Client: My target is an SH3 domain-containing protein from Pseudomonadota: MKTISKLSIPLLIAMSGVVLAEADGPDYYRVHGVAENDVLNMRSEGHWRAGKVGEIPPGADCVRNLGCQGGLTMDEYMNLSKREQAAIQKKRPRWCLVEYQGTRGWVSGRYLAEGSCNR

My starting binder is a nanobody: QWQLVESGGGLVQAGGSLRLSCTASGFSISRYGMAWYRQTAGNEREWVAFIRISGRAYYAKSVKGRFTISRDNAKNTVYLQMNSLKPEDTAVYYCATVTSPFFPGDADHWGQGTPVTVSS

Predicted complex (target, then binder):
């Protein structure tokens, strides 16, 4: 095991200082739009080249919201053309820090829906 | 089972007001973003208003300043206060839970709709 998730000082700073652009996400997500034979990868940083630190099954809930970076803002969604929106999403994809079954990691926001957690 | 039931629609003259209600059963709205959409004959449903879990609200340009979305989690109900109504506001109004926690573009569960007619 080479990934040092506890050496997450940049991640810890991001986690403690990260606020959603709207400061108002759900407490939990569920995984949405992931094929039944696939998984949602959890990563050490909020980009696709970052090392994998975990997996979340398709359709899973109890995915705790710890804040997001990137993606369209609501103002951009409302006021920009679809072409402009697509360009922003390509340059600045949304990544969200989550906790699932005790593991923290970054996931692509495109696979998150509002969810819940019954414990 | 999850249900959303809209009410409060009807016939109103231009310049008038209506308050729509959307009551959920089988789940708690407190954990979801909620939205109102509307649909005219022959057209796709269009987003009207969106309210996040926090209570922060967003509106389509055509209704901003005239419509107010609110939520009462204790009553499991979302409201749409519609003021200064115009004939262009004539539509069937739908309440929905929003799939995406970020945008109102995708909805998970829909109500059956409540018709609103604004006469000139």
């Amino acid at each position: 095991m080479k990934t040092i998730s506890k050496l997450s000082i940049p991640l810890l700073i991001a986690m403690s200082g990260v606020v959603l652009a709207e400061a108002d996400g759900p407490d939990y997500y569920r995984v949405h739009g992931v094929a039944e034979n696939d998984v949602l990868n959890m990563r050490s940083e909020g980009h696709w080249r970052a090392g994998k630190v975990g997996e979340i099954p398709p359709g899973a809930d109890c995915v705790r919201n710890l804040g997001c970076q990137g993606g369209l803002t609501m103002d951009e969604y409302m006021n920009l053309s679809k072409r402009e929106q697509a360009a922003i999403q390509k340059k600045r994809p949304r990544w969200c820090l989550v906790e699932y079954q005790g593991t923290r990691g970054w996931v692509s926001g495109r696979y998150l829906a509002e969810g819940s957690c019954n414990r | 089972q999850w249900q959303l039931v809209e009410s409060g629609g009807g016939l109103v003259q231009a310049g008038g007001s209506l308050r729509l209600s959307c009551t959920a059963s089988g789940f708690s709205i407190s954990r979801y973003g909620m939205a109102w959409y509307r649909q005219t004959a022959g057209n796709e449903r269009e987003w009207v208003a969106f309210i996040r879990i926090s209570g922060r609200a967003y509106y389509a340009k055509s209704v901003k300043g005239r419509f107010t979305i609110s939520r009462d989690n204790a009553k499991n109900t979302v409201y749409l206060q519609m003021n200064s109504l115009k004939p262009e506001d004539t539509a069937v109004y739908y309440c929905a839970t929003v799939t995406s926690p970020f945008f109102p573009g995708d909805a998970d569960h829909w109500g059956q709709g409540t018709p609103v007619t604004v006469s000139s």

What does the site look like?

Consultant: The structures and binding effects here are all computational predictions, not measurements. Numbering runs sequentially along each chain, without an antibody scheme.

In the binder's CDR3 loop, P101 lies against target P26, Y29 and L112 through E114. Binder F102 nestles among target Y29, C68, R94, C96 and G109, and binder F103 meets target L72 and Y77. In CDR2, R52 forms a salt bridge with target D24, and Y58 rests on target M74.

Client: What does R52K+F103L+P104Y do to the binder's affinity?

Consultant: It lowers predicted affinity, so the starting design remains the running best. The mutant alters the salt-bridging residue and both side chains lying against target Y77. It cannot be placed reliably, so the contacts don't identify a cause.

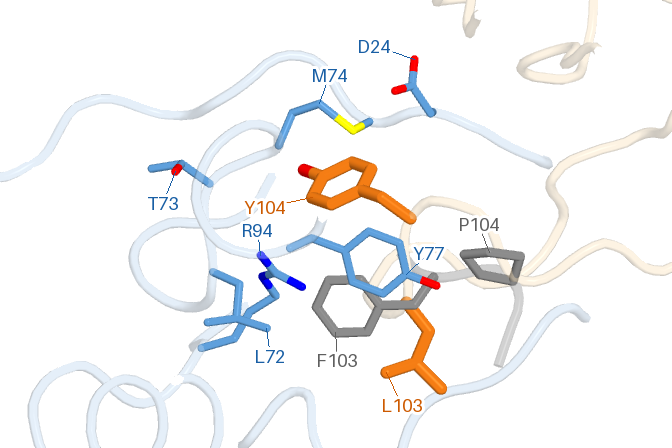
F103L and P104Y near target D24, L72 and Y77, with old side chains gray, new ones orange and target residues blue. The close-ups each come from a single predicted structure, whose polar contacts are dashed; a bond that most other predictions lack is treated as absent in the text.

Client: Is Y58A+F102I something I'd regret ordering?

Consultant: Probably; predicted binding gets worse. Alanine loses target M74, and isoleucine keeps only target R94 from the phenylalanine's pocket. The binder shifts, trading its R52 salt bridge for one from R56 to target D27. Either lost ring could matter.

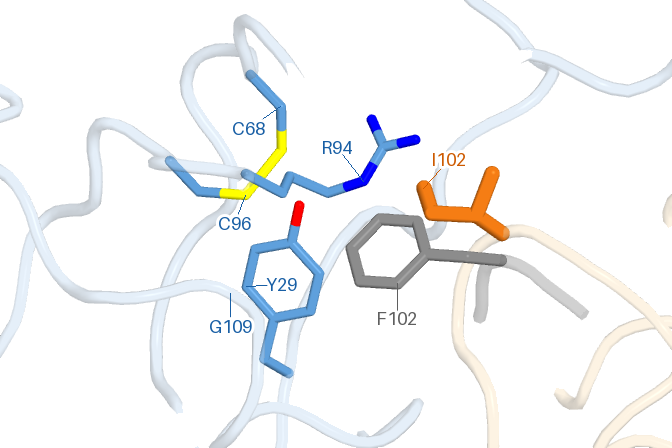
F102I with target Y29, C68, R94, C96 and G109.

Client: Tell me plainly whether S100N helps or harms binding.

Consultant: Neither, really, in the prediction. Neither serine nor asparagine holds a steady target contact from this CDR3 position, though binder T99 slips off target H32. Serine stays.

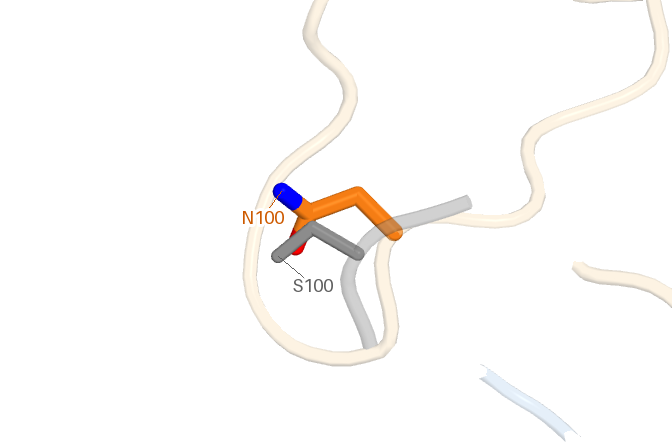
S100N, with no target residue near enough to draw.

Client: Explain what S100F does to binding.

Consultant: It leaves modelled binding about unchanged and isn't kept. The ring only grazes target G109 and L112. Binder T99 gains target A113, while binder G105 loses its backbone hydrogen bond to target Y77.

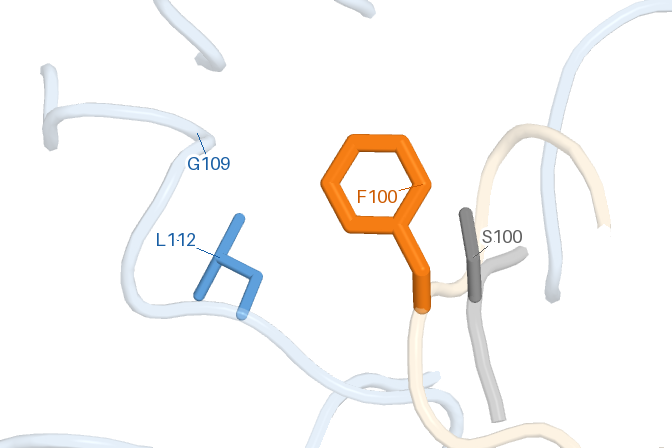
S100F beside target G109 and L112.

Client: Does R52S+Y58H+F102Y strengthen binding?

Consultant: No, predicted binding gets weaker, and the placement is uncertain. Serine removes the charge that pairs with target D24, histidine offers target M74 a smaller ring, and tyrosine adds a hydroxyl to the pocket-filling residue. Their effects can't be separated.

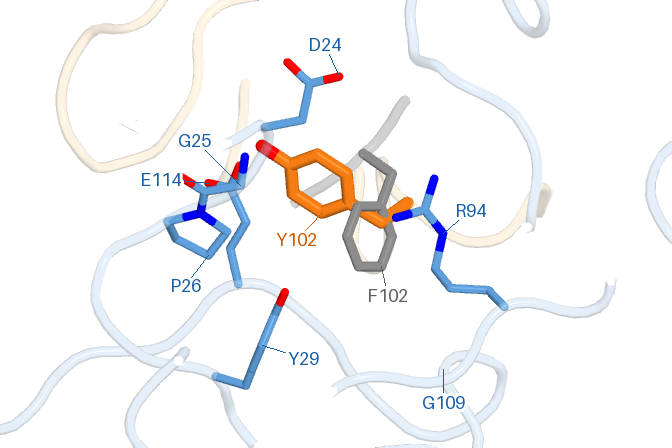
F102Y near target Y29, R94 and G109.

Client: True or false: R52T+P101N+F103M binds less tightly than the running best.

Consultant: True, far less tightly by prediction, with no dependable bound structure. Giving up the arginine's charge, the proline's rigidity and the ring against target L72 and Y77 plausibly costs both contact and loop shape.

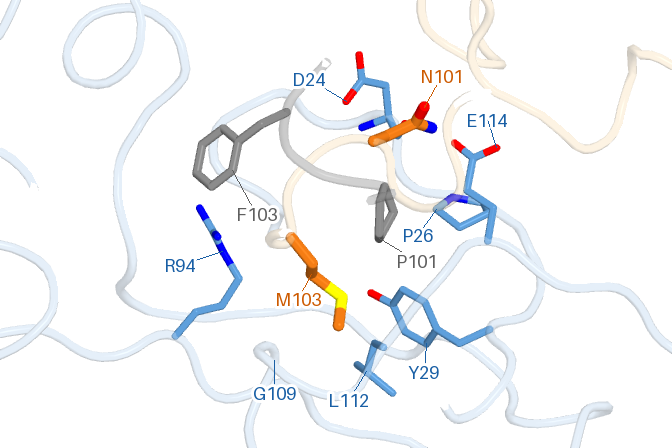
P101N and F103M laid onto the earlier pose, near target P26, Y29, R94 and L112.

Client: What does V98I+F103Y do to affinity?

Consultant: It raises computed affinity, making this the running best. Tyrosine keeps the ring against target L72 and Y77 and adds a hydrogen bond to target Q89. Binder position 98 has no steady contact before or after, so the hydroxyl is the likelier contributor, though it isn't isolated.

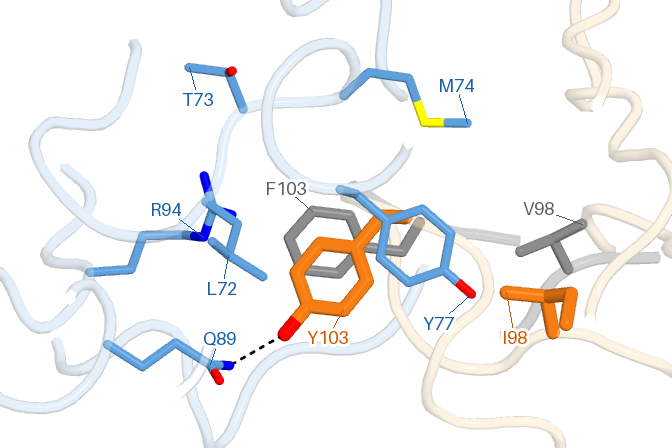
F103Y and V98I with target L72, Y77 and Q89.

Client: Would I regret ordering F50V+P101W?

Consultant: Probably; modelled binding worsens. Valine in CDR2 keeps target M74 and adds M78, but tryptophan exchanges the proline's snug seat for glancing contact with target D24 through P26 and R94. The binder shifts, and its I53 and T99 lose packing. Tryptophan may be too bulky here.

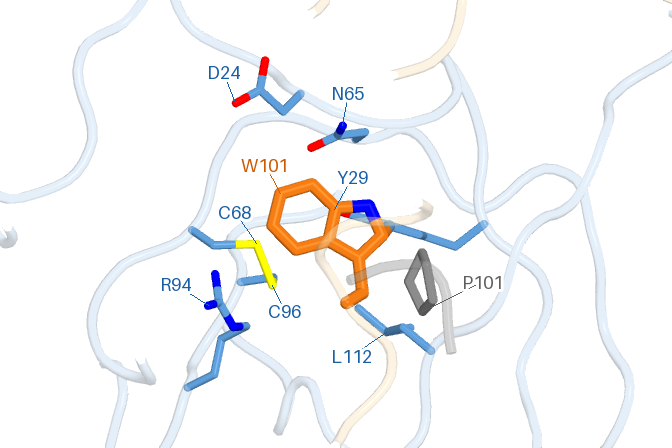
P101W near target D24, Y29, R94 and L112.

Client: Does R31P+R56G+Y59W help or harm?

Consultant: It harms predicted binding. These CDR1 and CDR2 residues originally just brush target S116, D24 and M78, respectively, and their replacements hold no steady contact. Binder R52 also loses its salt bridge, suggesting that peripheral changes can disturb other contacts.

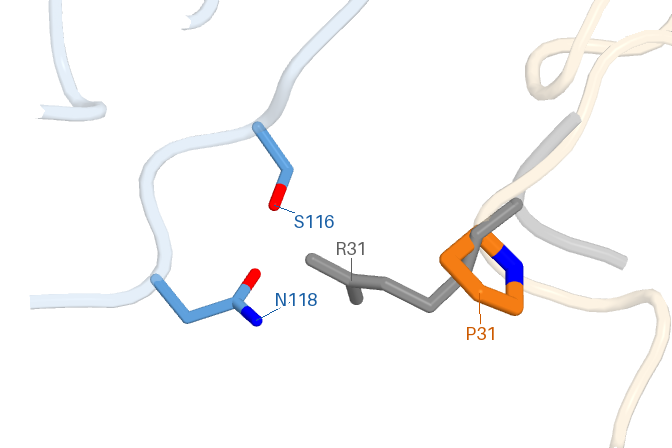
R31P with target S116 and N118.

Client: Explain what T99D+F102Y does to binding.

Consultant: It greatly impairs predicted binding, leaving no trustworthy placement. Binder T99 lies against target H32 and A113 and bonds backbone to backbone with E114, whose charge might repel aspartate. The pocket may also dislike tyrosine's hydroxyl, but neither substitution is isolated.

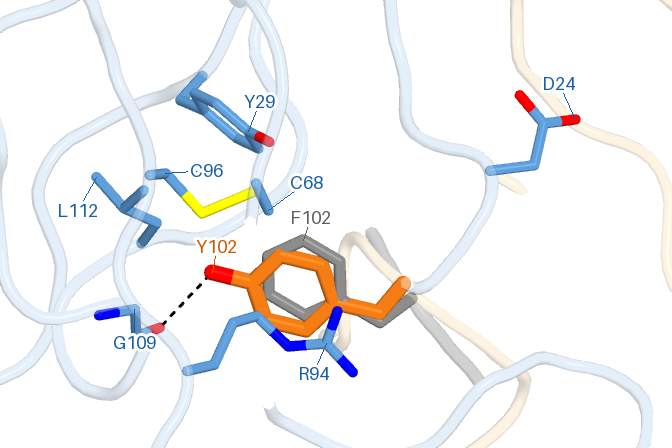
F102Y among target Y29, C68, R94 and C96.

Client: Does T99I strengthen binding?

Consultant: Yes, it strengthens predicted binding and joins the running best. Isoleucine keeps target H32 but drops the A113 contact and E114 backbone bond. Binder R52 swaps its salt bridge for a hydrogen bond to target D24's backbone, and binder R56 bonds to target A23's. A more hydrophobic side chain may suit the histidine ring.

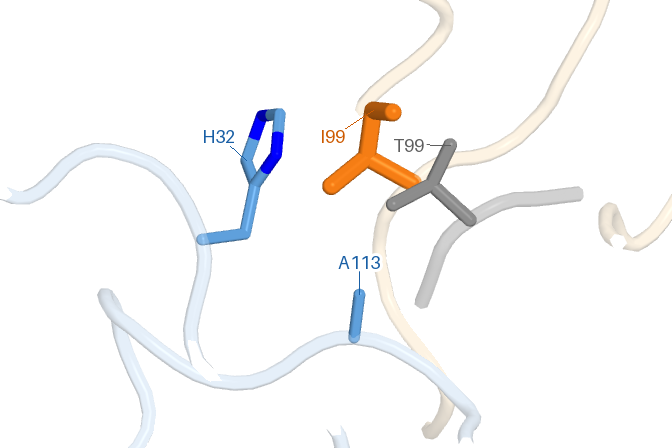
T99I beside target H32 and A113.

Client: True or false: S100N, on this background, binds less tightly than the running best.

Consultant: True, as modelled. Serine's light contact with target L112 disappears, and asparagine finds no partner. Although binder I99 gains a backbone bond to target E114, framework W47 leaves target M74 and Y77, and binder R56 loses its bond. The cost seems largely indirect.

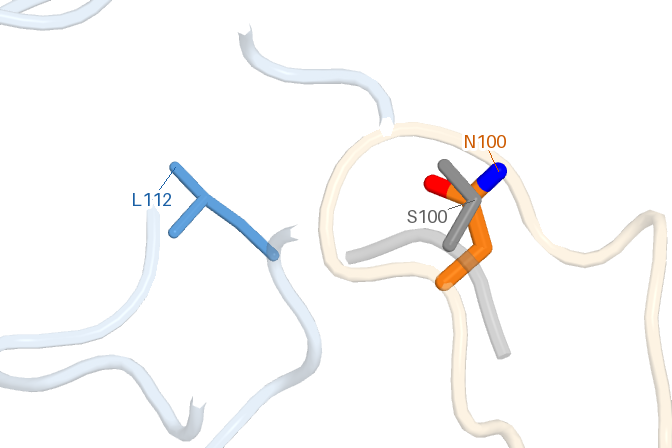
S100N beside target L112.

Client: What does Y103W do to affinity?

Consultant: It sharply lowers predicted affinity. Tryptophan keeps target M74 and Y77 but loses L72 and the Q89 hydrogen bond, while binder F50 and Y58 come off target M74. The larger ring apparently cannot reproduce tyrosine's fit.

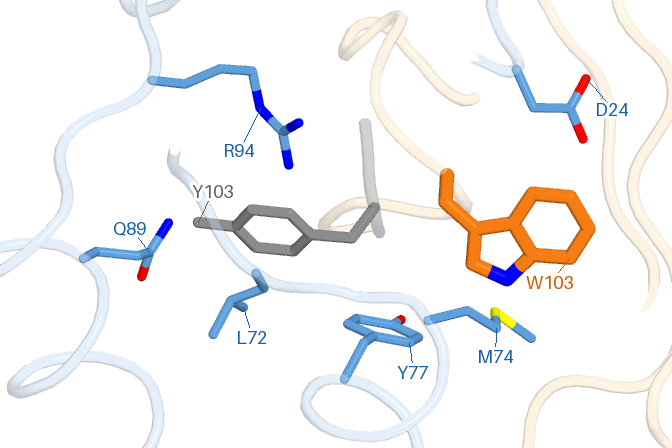
Y103W with target L72, M74, Y77 and Q89.

Client: Is R31K+P101E an order I'd regret?

Consultant: Probably; predicted binding gets far worse. Binder R31 sits near the like-charged target R30, which lysine only skims. Glutamate replaces the proline's close packing with a negative charge beside target E114, and the binder shifts. Repulsion and lost loop rigidity are plausible causes.

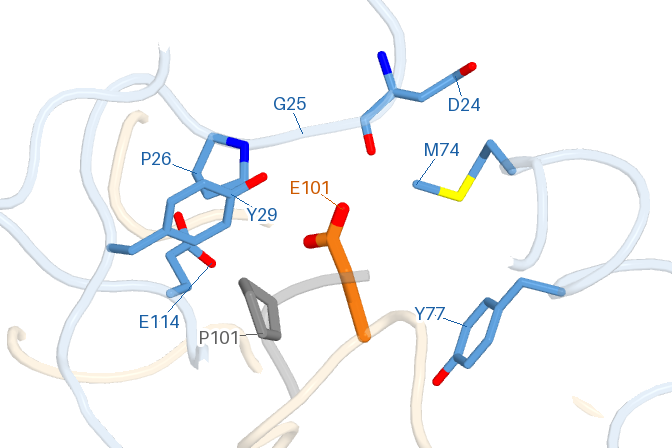
P101E near target P26, Y29 and E114.

Client: Plainly, does S28T+Y103F help or harm?

Consultant: It harms computed binding. Phenylalanine still meets target L72, M74 and Y77 but cannot hydrogen-bond to Q89. Binder position 28 in CDR1 has no steady contact either way, which again suggests the hydroxyl matters.

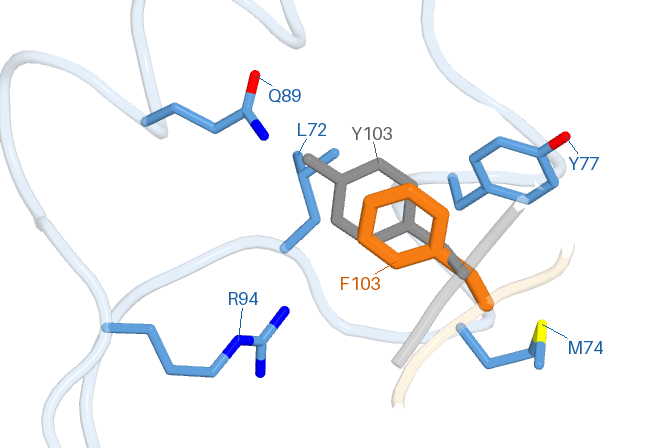
Y103F with target L72, M74, Y77 and Q89.

Client: Explain what S100N+F102W+A107P does to binding.

Consultant: It greatly enhances predicted binding and becomes the running best, in a shifted pose. Asparagine now hydrogen-bonds to the backbone of target G109 and L112. Tryptophan leaves most of the phenylalanine's pocket to lie against target G25, P26, M74 and R94, with a backbone bond to L72. Proline brushes target Y77, where alanine has no steady contact, and binder R52 now pairs with target E114.

Since S100N alone is neutral or harmful in the predictions, its bonds probably depend on the new pose. No single substitution can take the credit.

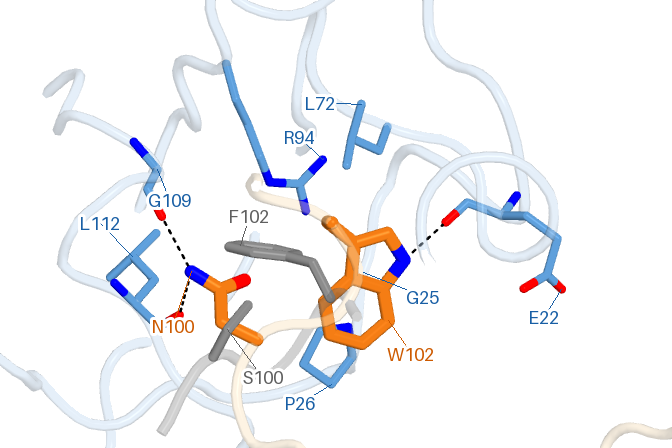
F102W and S100N with target G25, P26, L72, R94, G109 and L112.

Client: Does I99T+W102F+Y103F strengthen binding?

Consultant: No, predicted binding gets much weaker. Threonine keeps target H32 but loses A113. Binder F102 returns to the old pocket, and position 103 moves from target Q89 and R110 back to L72, M74 and Y77. Binder N100 and P107 seem insufficient to hold the new pose.

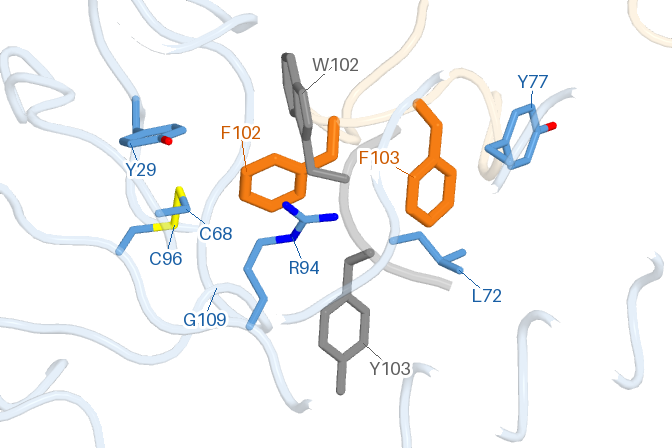
W102F and Y103F with target Y29, C68, L72, Y77 and R94.

Client: True or false: I98V+Y103F+P107A binds less tightly than the running best.

Consultant: True, far less tightly by prediction. Valine loses isoleucine's contact with target Y77 and M78, phenylalanine leaves target Q89 and R110 for the L72 patch, and alanine no longer reaches target Y77. The pose shifts despite binder N100 and W102, so they apparently need support from the surrounding loop.

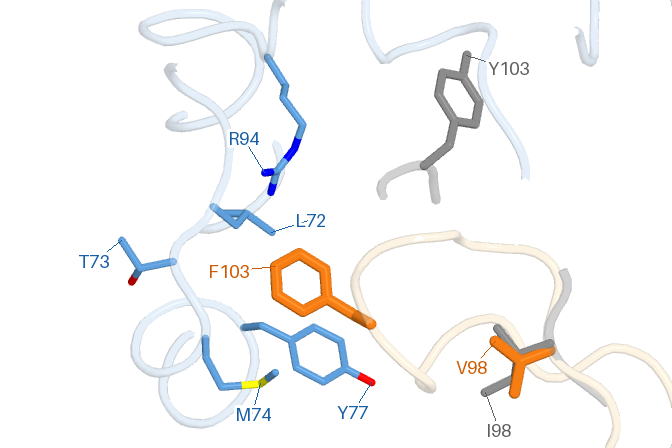
Y103F and I98V, with the old binder laid onto the new pose, near target L72, M74 and Y77.

Client: Which design comes out best overall?

Consultant: The one carrying V98I+T99I+S100N+F102W+F103Y+A107P. It is predicted to bind far better than the start, with a confidently modelled interface.

Its sequence is: QWQLVESGGGLVQAGGSLRLSCTASGFSISRYGMAWYRQTAGNEREWVAFIRISGRAYYAKSVKGRFTISRDNAKNTVYLQMNSLKPEDTAVYYCATIINPWYPGDPDHWGQGTPVTVSS

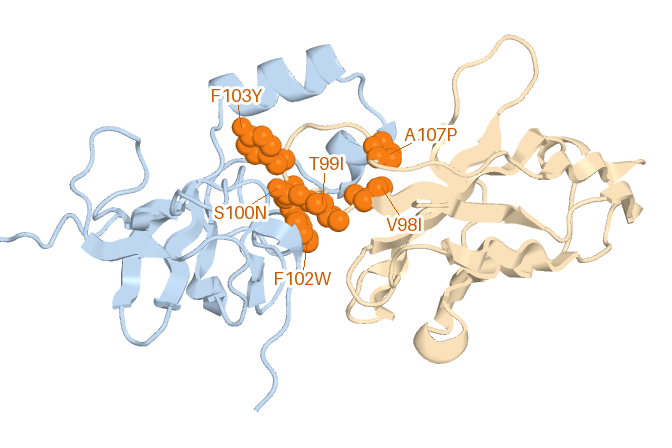
The whole final complex, target pale blue and binder pale orange, with side chains that differ from the start as orange spheres.

Client: So what does this target want from a binder?

Consultant: The predictions favor a CDR3 whose residues work together. They favor hydrophobic isoleucines at 98, against target Y77 and M78, and at 99, against target H32 and A113. Asparagine at 100 bonds to the target's backbone, compact proline at 101 meets target M74 and Y77, tryptophan at 102 covers the target's P26 patch, and tyrosine at 103 lies against target Q89 and R110. Proline at 107 may steady the loop.

Around that core, binder aromatics W47, F50 and Y58 cover the target's M74 and M78 patch, while binder R52 and D106 form salt bridges with target E114 and K82, respectively.

The predictions disfavor tryptophan at 103. Less conclusively, because the substitutions come in groups, they also disfavor acids at 99 or 101 near target E114, replacing binder R52 or P101, isoleucine or tyrosine at 102, and removing the hydroxyl at 103.